Supplementary note: residue changes in a 65-residue minibinder against a ribbon-helix-helix protein

The surface covered by the binder is an exposed strand of the target, together with the loop that follows it and the outer faces of the nearby helices. The target is a copG-family ribbon-helix-helix protein from Leptolyngbyaceae, of a fold common among bacterial DNA-binding regulators. No binder described here has been made or tested; the structures and the effects on binding are all predicted.

Target sequence: MTSKEKDMPQTTQVSAKQKRQAVTDKKRLNLELAPAAYELLQRLADDSGKSLADVLRTGLALYGIAQDAKQEGRGIGVIEGDAVVKEILLT
Starting design: SPRLVVDIYRDKDGNINIEFTLYDKDGNEDSFTITFKKGSESKEELRARIARIFAVLAVLFEESN

In silico complex, binder last:
């Protein structure tokens, strides 16, 4: 199944197959989650039926989408059909 | 206690990977990776996306420095 994923050589074909020492300049951050943040993630996970990791991943993705929209002079909103029924204000 | 490990690295194909591993209070782990394909965005766009990810992380940890 993963073989049909976009990990095909669409953008990296030029040098992806070149044998070289792996770029191993890995940065690691180890962060303790504040109790309030953990409880929020847990509540969102429980309410949605998602794992904690899925909630975090989705939240980061949505934040990125919202910031991209703001940078392009657009807002983000809740859509019903083709109408915006609620605008989400970014801080 | 619950913690988040974030690993940032460039893989052999030149992609930037940000790997998130969440450890719950019972020690169970779950993870996901956000991958920025080489050449899909400019360096400025990539830096902006990474900075935004860390801005969200900072909010999650604002209780302590």
């Amino acid at each position: 199944m993963t073989s049909k994923e976009k990990d095909m050589p669409q953008t990296t074909q030029v040098s992806a197959k070149q044998k070289r020492q792996a770029v191993t300049d890995k940065k690691r951050l180890n962060l303790e989650l504040a109790p309030a943040a953990y409880e929020l993630l847990q509540r969102l996970a429980d309410d949605s039926g998602k794992s904690l990791a899925d909630v975090l991943r989705t939240g980061l993705a949505l934040y990125g989408i919202a910031q991209d929209a703001k940078q392009e002079g657009r807002g983000i909103g809740v859509i019903e059909g083709d109408a915006v029924v609620k605008e989400i204000l970014l801080t | 206690s619950p913690r988040l490990v974030v690993d940032i690295y460039r893989d052999k194909d030149g992609n930037i990977n940000i790997e998130f591993t969440l450890y719950d209070k019972d020690g169970n782990e779950d993870s996901f990776t956000i991958t920025f394909k080489k050449g899909s965005e400019s360096k400025e766009e990539l830096r902006a996306r990474i900075a935004r990810i860390f801005a969200v992380l900072a909010v999650l940890f604002e209780e302590s420095n």

In the starting model, the binder's first strand lies along the target strand, with backbone hydrogen bonds from P2, L4, V6 and I8 to the target's L33, L31, L29 and K27. The basic end of that target strand, K26 to R28, faces the binder's D7. Beside it, the binder's F20, L22 and F32 cover a largely nonpolar helical patch formed by the target's L52, A53, L56 and L60. The binder's helix adds I53 and V56 against the target's L60, and R49 and R52 as salt-bridge partners of the target's D68. Each trial below alters the best design so far, called the baseline.

Trial 1 combines R3L, D7K and K37Y. In the baseline, R3 lightly touches the target's N30 to L33, D7 contacts K26 and forms a salt bridge with R28, and K37 grazes the target's D7 and M8. Of the two, the baseline and the R3L + D7K + K37Y variant, the better predicted binder is the baseline, by a wide margin. The variant yields no reliable model of the complex, so its contacts cannot be described. D7K sets a positive charge among basic target residues, and the likely repulsion may contribute.

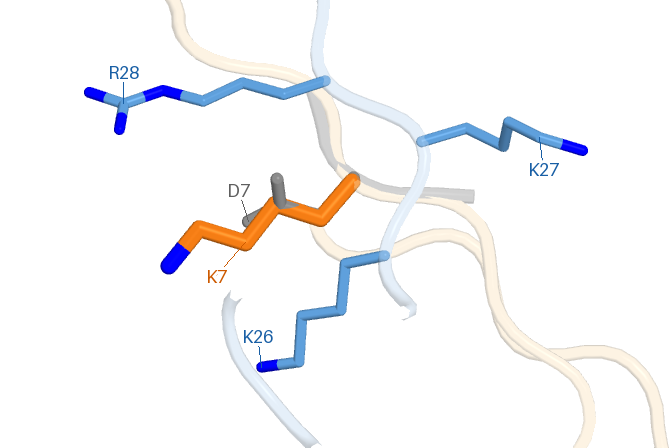
Close-up of D7K, with the old side chain in gray, the new one in orange and the target's K26, K27 and R28 in blue. The close-ups each come from a single predicted structure, whose polar contacts are dashed; the text counts only contacts that most of the models share.

Trial 2 makes one change, S64K, near the end of the chain, where S64 has no lasting contact with the target. Computed binding for S64K is about the same as for the baseline, which stays in place. K64 also finds no lasting partner. The salt bridge between the binder's R49 and the target's D68 is absent from the new model, without a clear predicted cost.

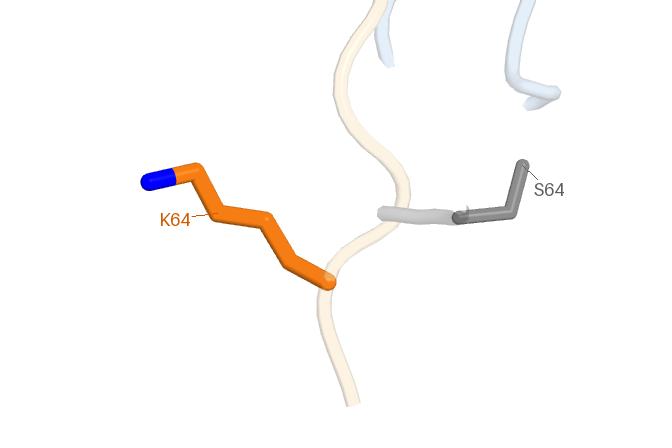
Close-up of S64K, with the old binder laid onto the new pose and no target residue close enough to be drawn.

Trial 3 combines V6D, K12W and I53V. V6 pairs through its backbone with the target's L29, K12 lies against A22, and the helix residue I53 lies against L60. The binder bearing V6D + K12W + I53V is predicted to fall far short of the baseline, and its placement on the target is too uncertain to read. A charged side chain in place of nonpolar V6 is a plausible part of the problem, though the trial does not isolate it.

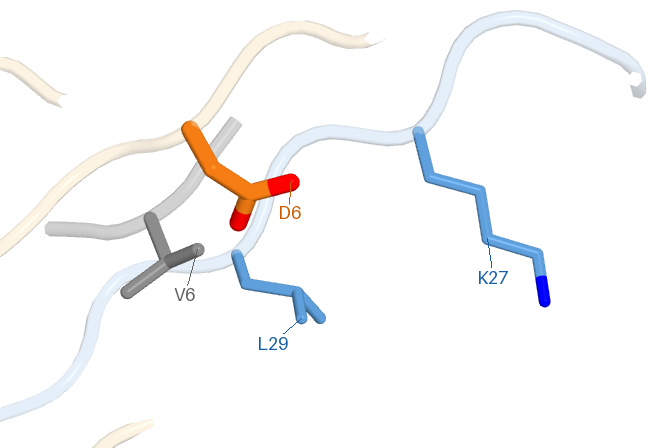
Close-up of V6D, with the target's K27 and L29.

Trial 4 combines R3H, L22F and F32L. R3 makes only light contacts along the target strand; L22 rests on the target's L52, A53 and L56, and F32 on A53, L56, R57 and L60. The R3H + L22F + F32L variant shows much poorer predicted binding, again without a dependable model. The smaller, non-aromatic leucine at position 32 may fill this patch less well, but the three effects cannot be separated.

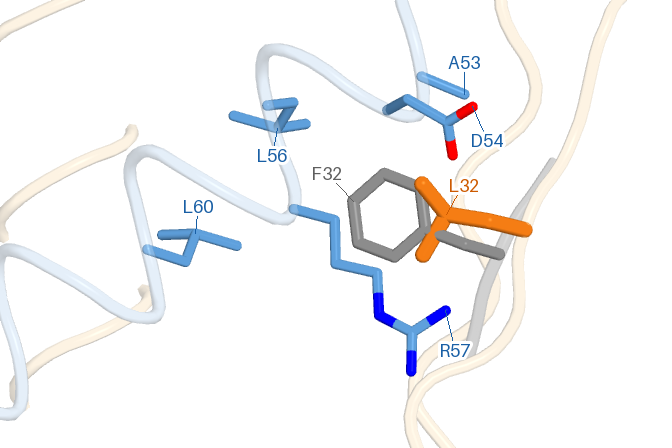
Close-up of F32L, with the target's A53, D54, L56, R57 and L60.

Trial 5 combines R3Y, F20D and L60I. The binder's F20 covers the target's L60, while the binder's own L60 only grazes A37 and L56; R3 has the same light contacts as before. Within the binder, R3Y + F20D + L60I greatly decreases its predicted affinity for the target, and no trustworthy interface emerges. An acidic side chain facing a leucine is an unfavorable exchange, so F20D is a reasonable suspect.

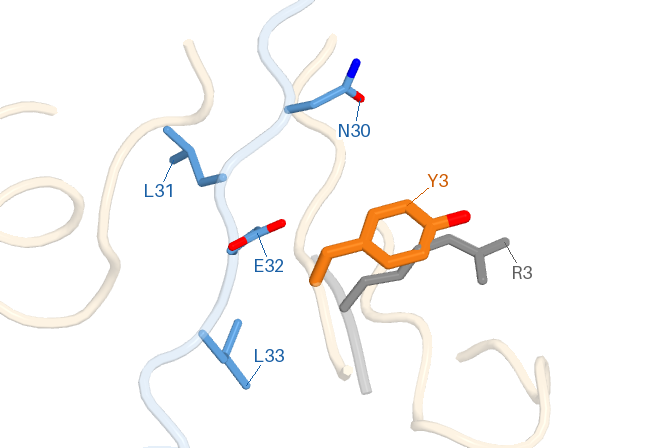
Close-up of R3Y, with the target's N30, L31, E32 and L33.

Trial 6 combines L4V and D30L. L4 pairs through its backbone with the target's L31 and contacts L56; D30 hydrogen-bonds to S51 and lies against A53. With the starting design still the baseline, L4V + D30L lowers predicted affinity by a large amount, and the new contacts cannot be resolved. Leucine's side chain cannot replace the hydrogen bond of D30, which may account for some of the loss.

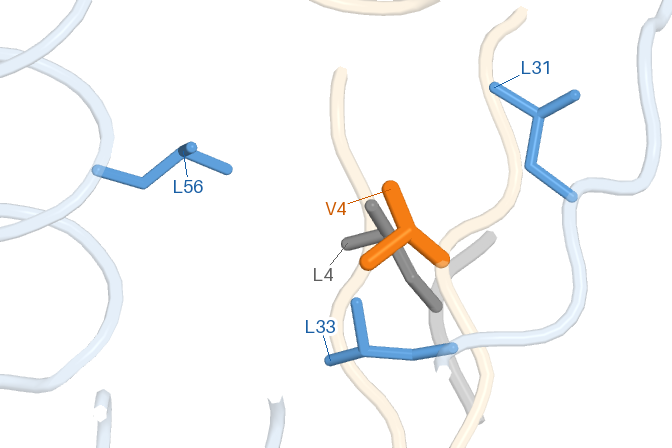
Close-up of L4V, with the target's L31, L33 and L56.

Trial 7 combines D11V and F32I. D11 has no lasting contact with the target, whereas F32 spans A53, L56, R57 and L60. Of the baseline and the D11V + F32I variant, the baseline is by far the better predicted binder; the variant's position on the target is unclear. Isoleucine is nonpolar but smaller than phenylalanine and lacks its ring, a likely handicap on this broad patch.

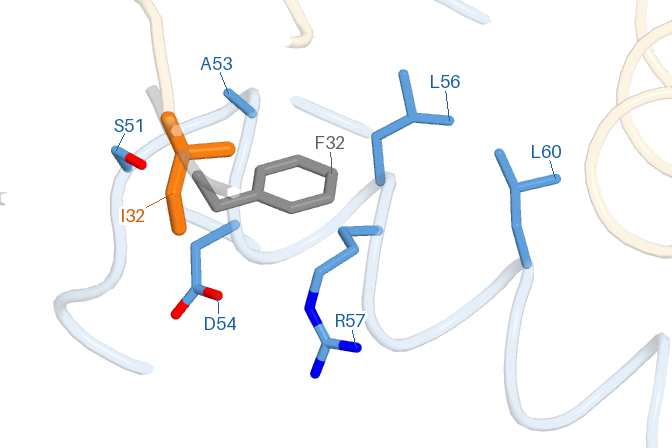
Close-up of F32I, with the target's S51, A53, D54, L56, R57 and L60.

Trial 8 combines R3H and R49K. R3 lightly touches the target strand, and R49 forms the salt bridge with the target's D68. Computed binding for R3H + R49K is tighter than for the baseline, so both changes are carried forward. H3 still makes only light contacts, with L31, E32 and L33, and K49 brushes the target's D7 instead of bridging to D68. Elsewhere, the binder's E62 gains backbone pairing with E32, and the S64 side chain bonds to the backbone of N30. These gains may help, but the contacts do not show which change matters.

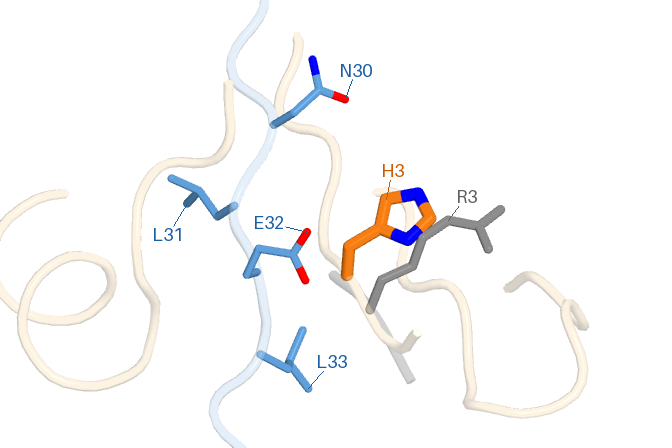
Close-up of R3H, with the target's N30, L31, E32 and L33.

Trial 9 combines F20A, F32Y and V56A. F20 covers the target's L60, F32 the wider patch around it, and V56 both L60 and Y63. The binder bearing F20A + F32Y + V56A is predicted to do far worse than the baseline, with no settled interface to examine. Two side chains shrink and a third gains a polar hydroxyl, so nonpolar contact is probably lost.

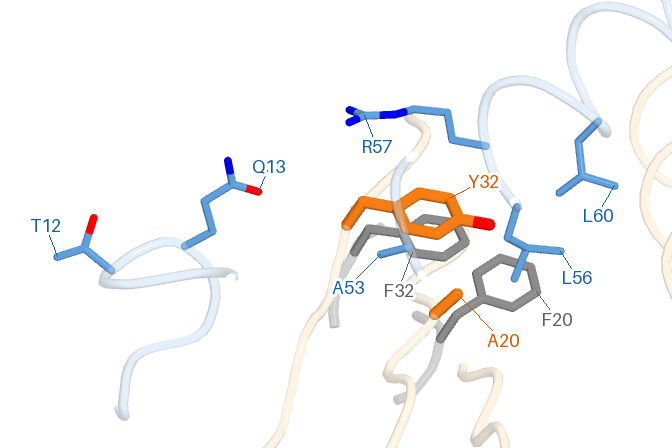
Close-up of F32Y and F20A, with the target's T12, Q13, A53, L56, R57 and L60.

Trial 10 makes one change, E62H. E62 pairs through its backbone with the target's E32. The E62H variant shows better predicted binding and becomes the baseline. H62 keeps the same backbone pairing, so the side chain is what differs; removing a negative charge close to the target's own glutamate probably eases repulsion.

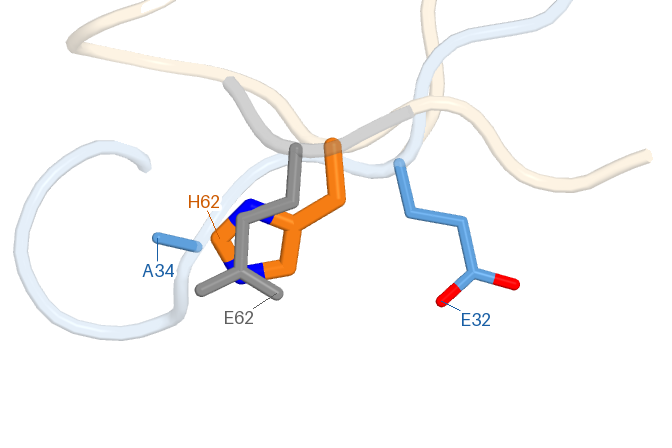
Close-up of E62H, with the target's E32 and A34.

Trial 11 combines E19D, E41Y and A48R, at three positions without lasting target contacts. Within the binder, E19D + E41Y + A48R increases its predicted affinity for the target, and all three are kept. D19 remains without a partner. The Y41 side chain now hydrogen-bonds to the backbone of the target's D7, and R48 bonds to and lies along Q71. Contacts also appear from L4 to L31, R10 to V23 and I34 to P9. The new polar contacts are a likely source of the gain, but credit cannot be divided.

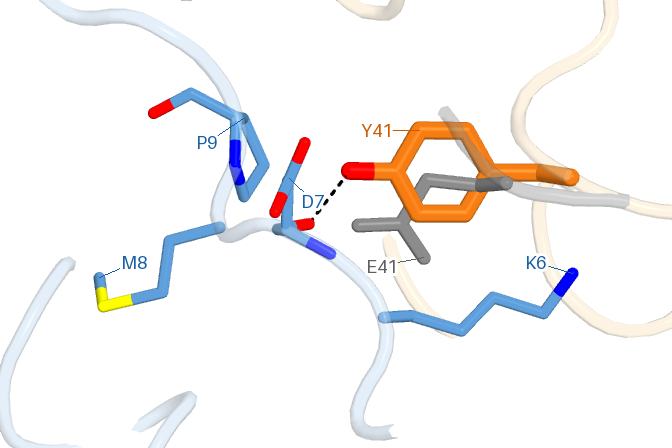
Close-up of E41Y, with the target's K6, D7, M8 and P9.

Trial 12 combines D7N, L57F and F61Y. D7 holds K26 and R28, L57 lies against L31, and F61 spans L31, E32 and L33. With the trial 11 design as the baseline, D7N + L57F + F61Y lowers predicted affinity greatly. N7 keeps K26 but loses the salt bridge with R28; F57 stays on L31, and Y61 retains only L31. Contacts of R10, T33 and I34 with the target's V23, T12 and P9 also vanish. Loss of the negative charge at position 7 is a probable contributor.

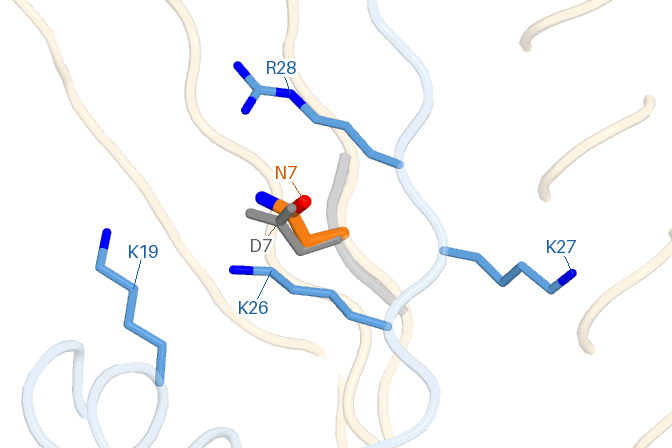
Close-up of D7N, with the target's K19, K26, K27 and R28.

Trial 13 makes one change, D7Q, at the same acidic residue facing K26 and R28. Of the baseline and the D7Q variant, the better predicted binder is the baseline. Q7 still lies against both basic residues but, being neutral, forms no salt bridge, which probably explains much of the loss. Contacts of the binder's Y9, R10 and L60 with the target's A22, V23 and A37 disappear too.

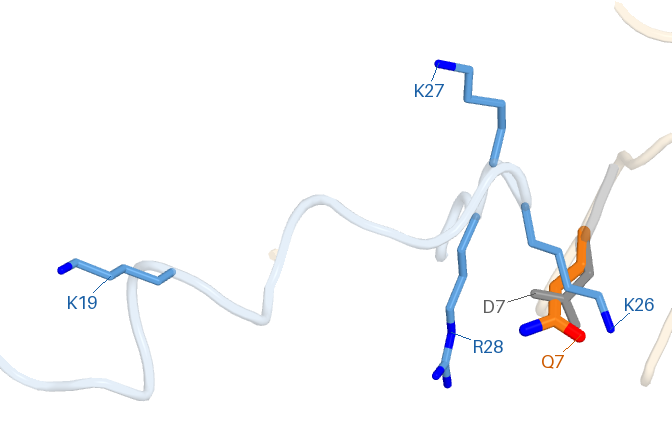
Close-up of D7Q, with the target's K19, K26, K27 and R28.

Trial 14 combines S40E, R52D and F61S. S40 grazes the target's K6, R52 contacts Q67 and bridges to D68, and F61 covers L31, E32 and L33. Computed binding for S40E + R52D + F61S is tighter than for the baseline, and the three changes are carried forward. E40 has no lasting contact, D52 lies against Y63 and Q67, and S61 keeps only L31. D24 and the backbone of K25 regain contact with Y38, while L22, T33 and I34 lose contacts with A53, T12 and P9. This balance does not explain the improvement, especially as a salt bridge is given up.

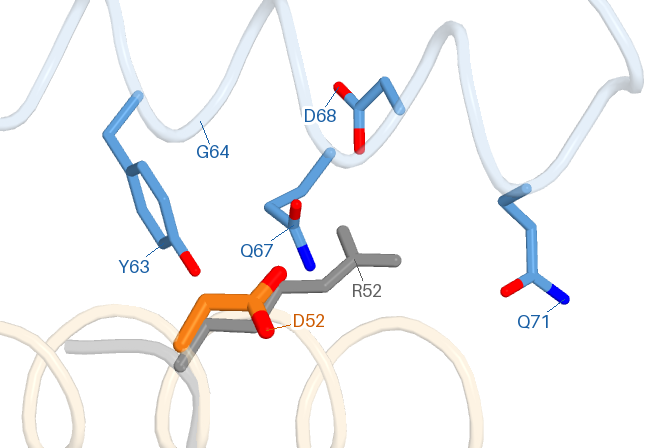
Close-up of R52D, with the target's Y63, G64, Q67, D68 and Q71.

Trial 15 combines F20Y and L57Q. F20 contacts the target's L60, and L57 contacts L31. The binder bearing F20Y + L57Q is predicted to perform far below the baseline, although both new residues keep those contacts. Elsewhere, K49 loses a salt bridge with D68, D52 trades Q67 for L60, F54 leaves L29, and the binder's L60 reaches L33. Adding polar groups at two nonpolar contacts is a plausible cause.

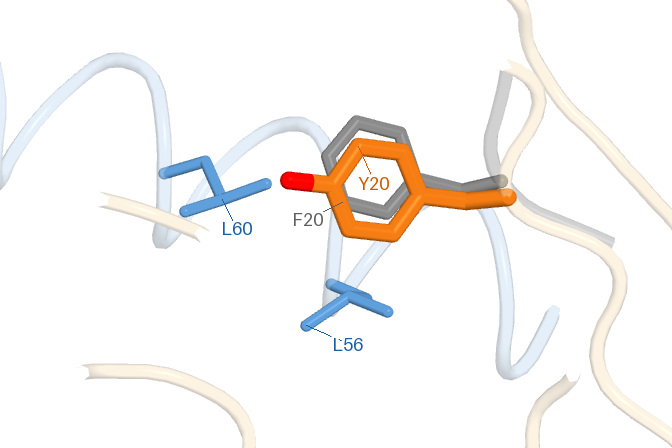
Close-up of F20Y, with the target's L56 and L60.

Trial 16 makes one change, Y9N. Y9 lies against the target's K26. The Y9N variant shows essentially unchanged predicted binding, and the baseline stays. N9 only grazes D25 and K26, which suggests that the tyrosine ring contributes little here.

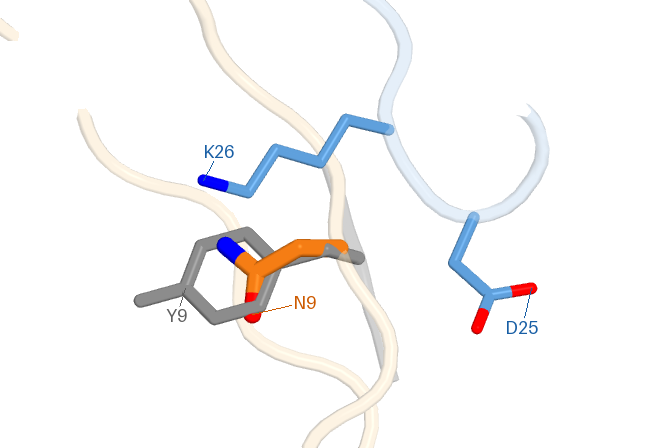
Close-up of Y9N, with the target's D25 and K26.

Trial 17 combines D30N and D52F. D30 hydrogen-bonds to S51 and contacts A53; D52 lies against Y63 and Q67. Within the binder, D30N + D52F decreases its predicted affinity for the target. N30 loses the bond to S51 and barely reaches A53, F52 keeps both of its neighbors, and P2 leaves L33. The lost hydrogen bond is a likely factor, though D52F is not tested separately.

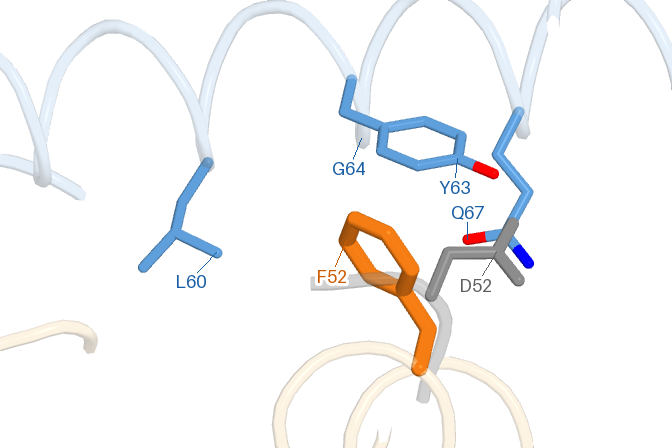
Close-up of D52F, with the target's L60, Y63, G64 and Q67.

Trial 18 combines V5A, F32L and E63W. V5 lies against R28, F32 covers A53, L56, R57 and L60, and E63 grazes A34 and P35. With the trial 14 design as the baseline, V5A + F32L + E63W lowers predicted affinity by a large amount. A5 makes only light contacts, and L32 loses L60, while W63 gains A36, A37 and L40. L4 reaches L33, the S61 side chain bonds to the backbone of E32, and the K25 backbone bond to Y38 is lost. Smaller side chains at positions 5 and 32 probably cost more than the tryptophan returns.

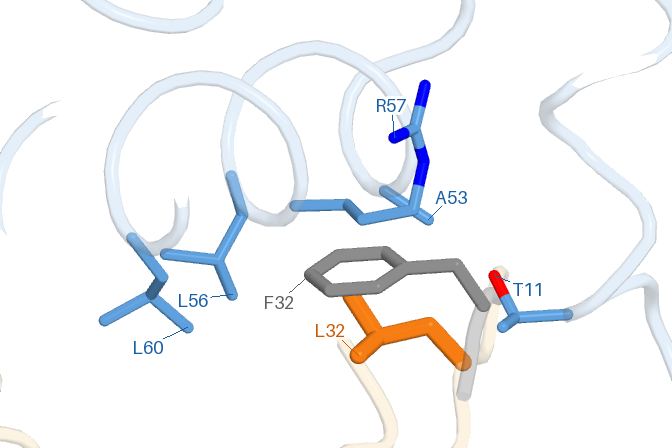
Close-up of F32L, with the target's T11, A53, L56, R57 and L60.

The best design overall is therefore the one from trial 14, predicted to bind far better than the start. It carries R3H, E19D, S40E, E41Y, A48R, R49K, R52D, F61S and E62H.

Final design: SPHLVVDIYRDKDGNINIDFTLYDKDGNEDSFTITFKKGEYSKEELRRKIADIFAVLAVLSHESN

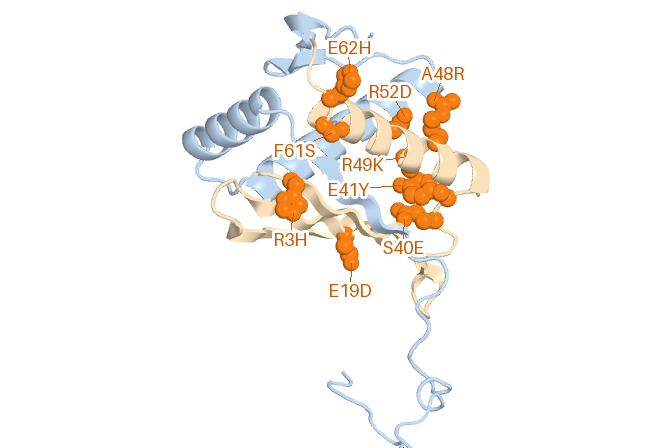
The whole final complex, with the target in pale blue, the binder in pale orange and the side chains that differ from the start as orange spheres.

Taken together, the predictions favor a binder that pairs its first strand with the target's K27 to L33 and keeps nonpolar residues at positions 4, 5 and 6. Position 7 calls for an acid facing K26 and R28: glutamine alone weakens predicted binding, and lysine and asparagine fail in combinations. Positions 20 and 32 appear to need phenylalanine over the target's L52 to L60 helix; every substitute tried there loses badly, though always alongside other changes. Aspartate at position 30 suits S51, with the same reservation.

Elsewhere there is more freedom. Histidine is preferred to glutamate at position 62, beside the target's E32, and this is shown by a single change. Lysine at 49, arginine at 48 and tyrosine at 41 offer polar contacts with D68, Q71 and the backbone of the target's D7, but their separate worth is unknown. So is that of aspartate at 52 and serine at 61, whose benefit the contacts do not explain. Positions 9 and 64 tolerate the changes tried. The predictions advise against adding positive charge opposite K26 to R28, putting polar or shortened side chains on the nonpolar helical patch, and giving up the bond to S51.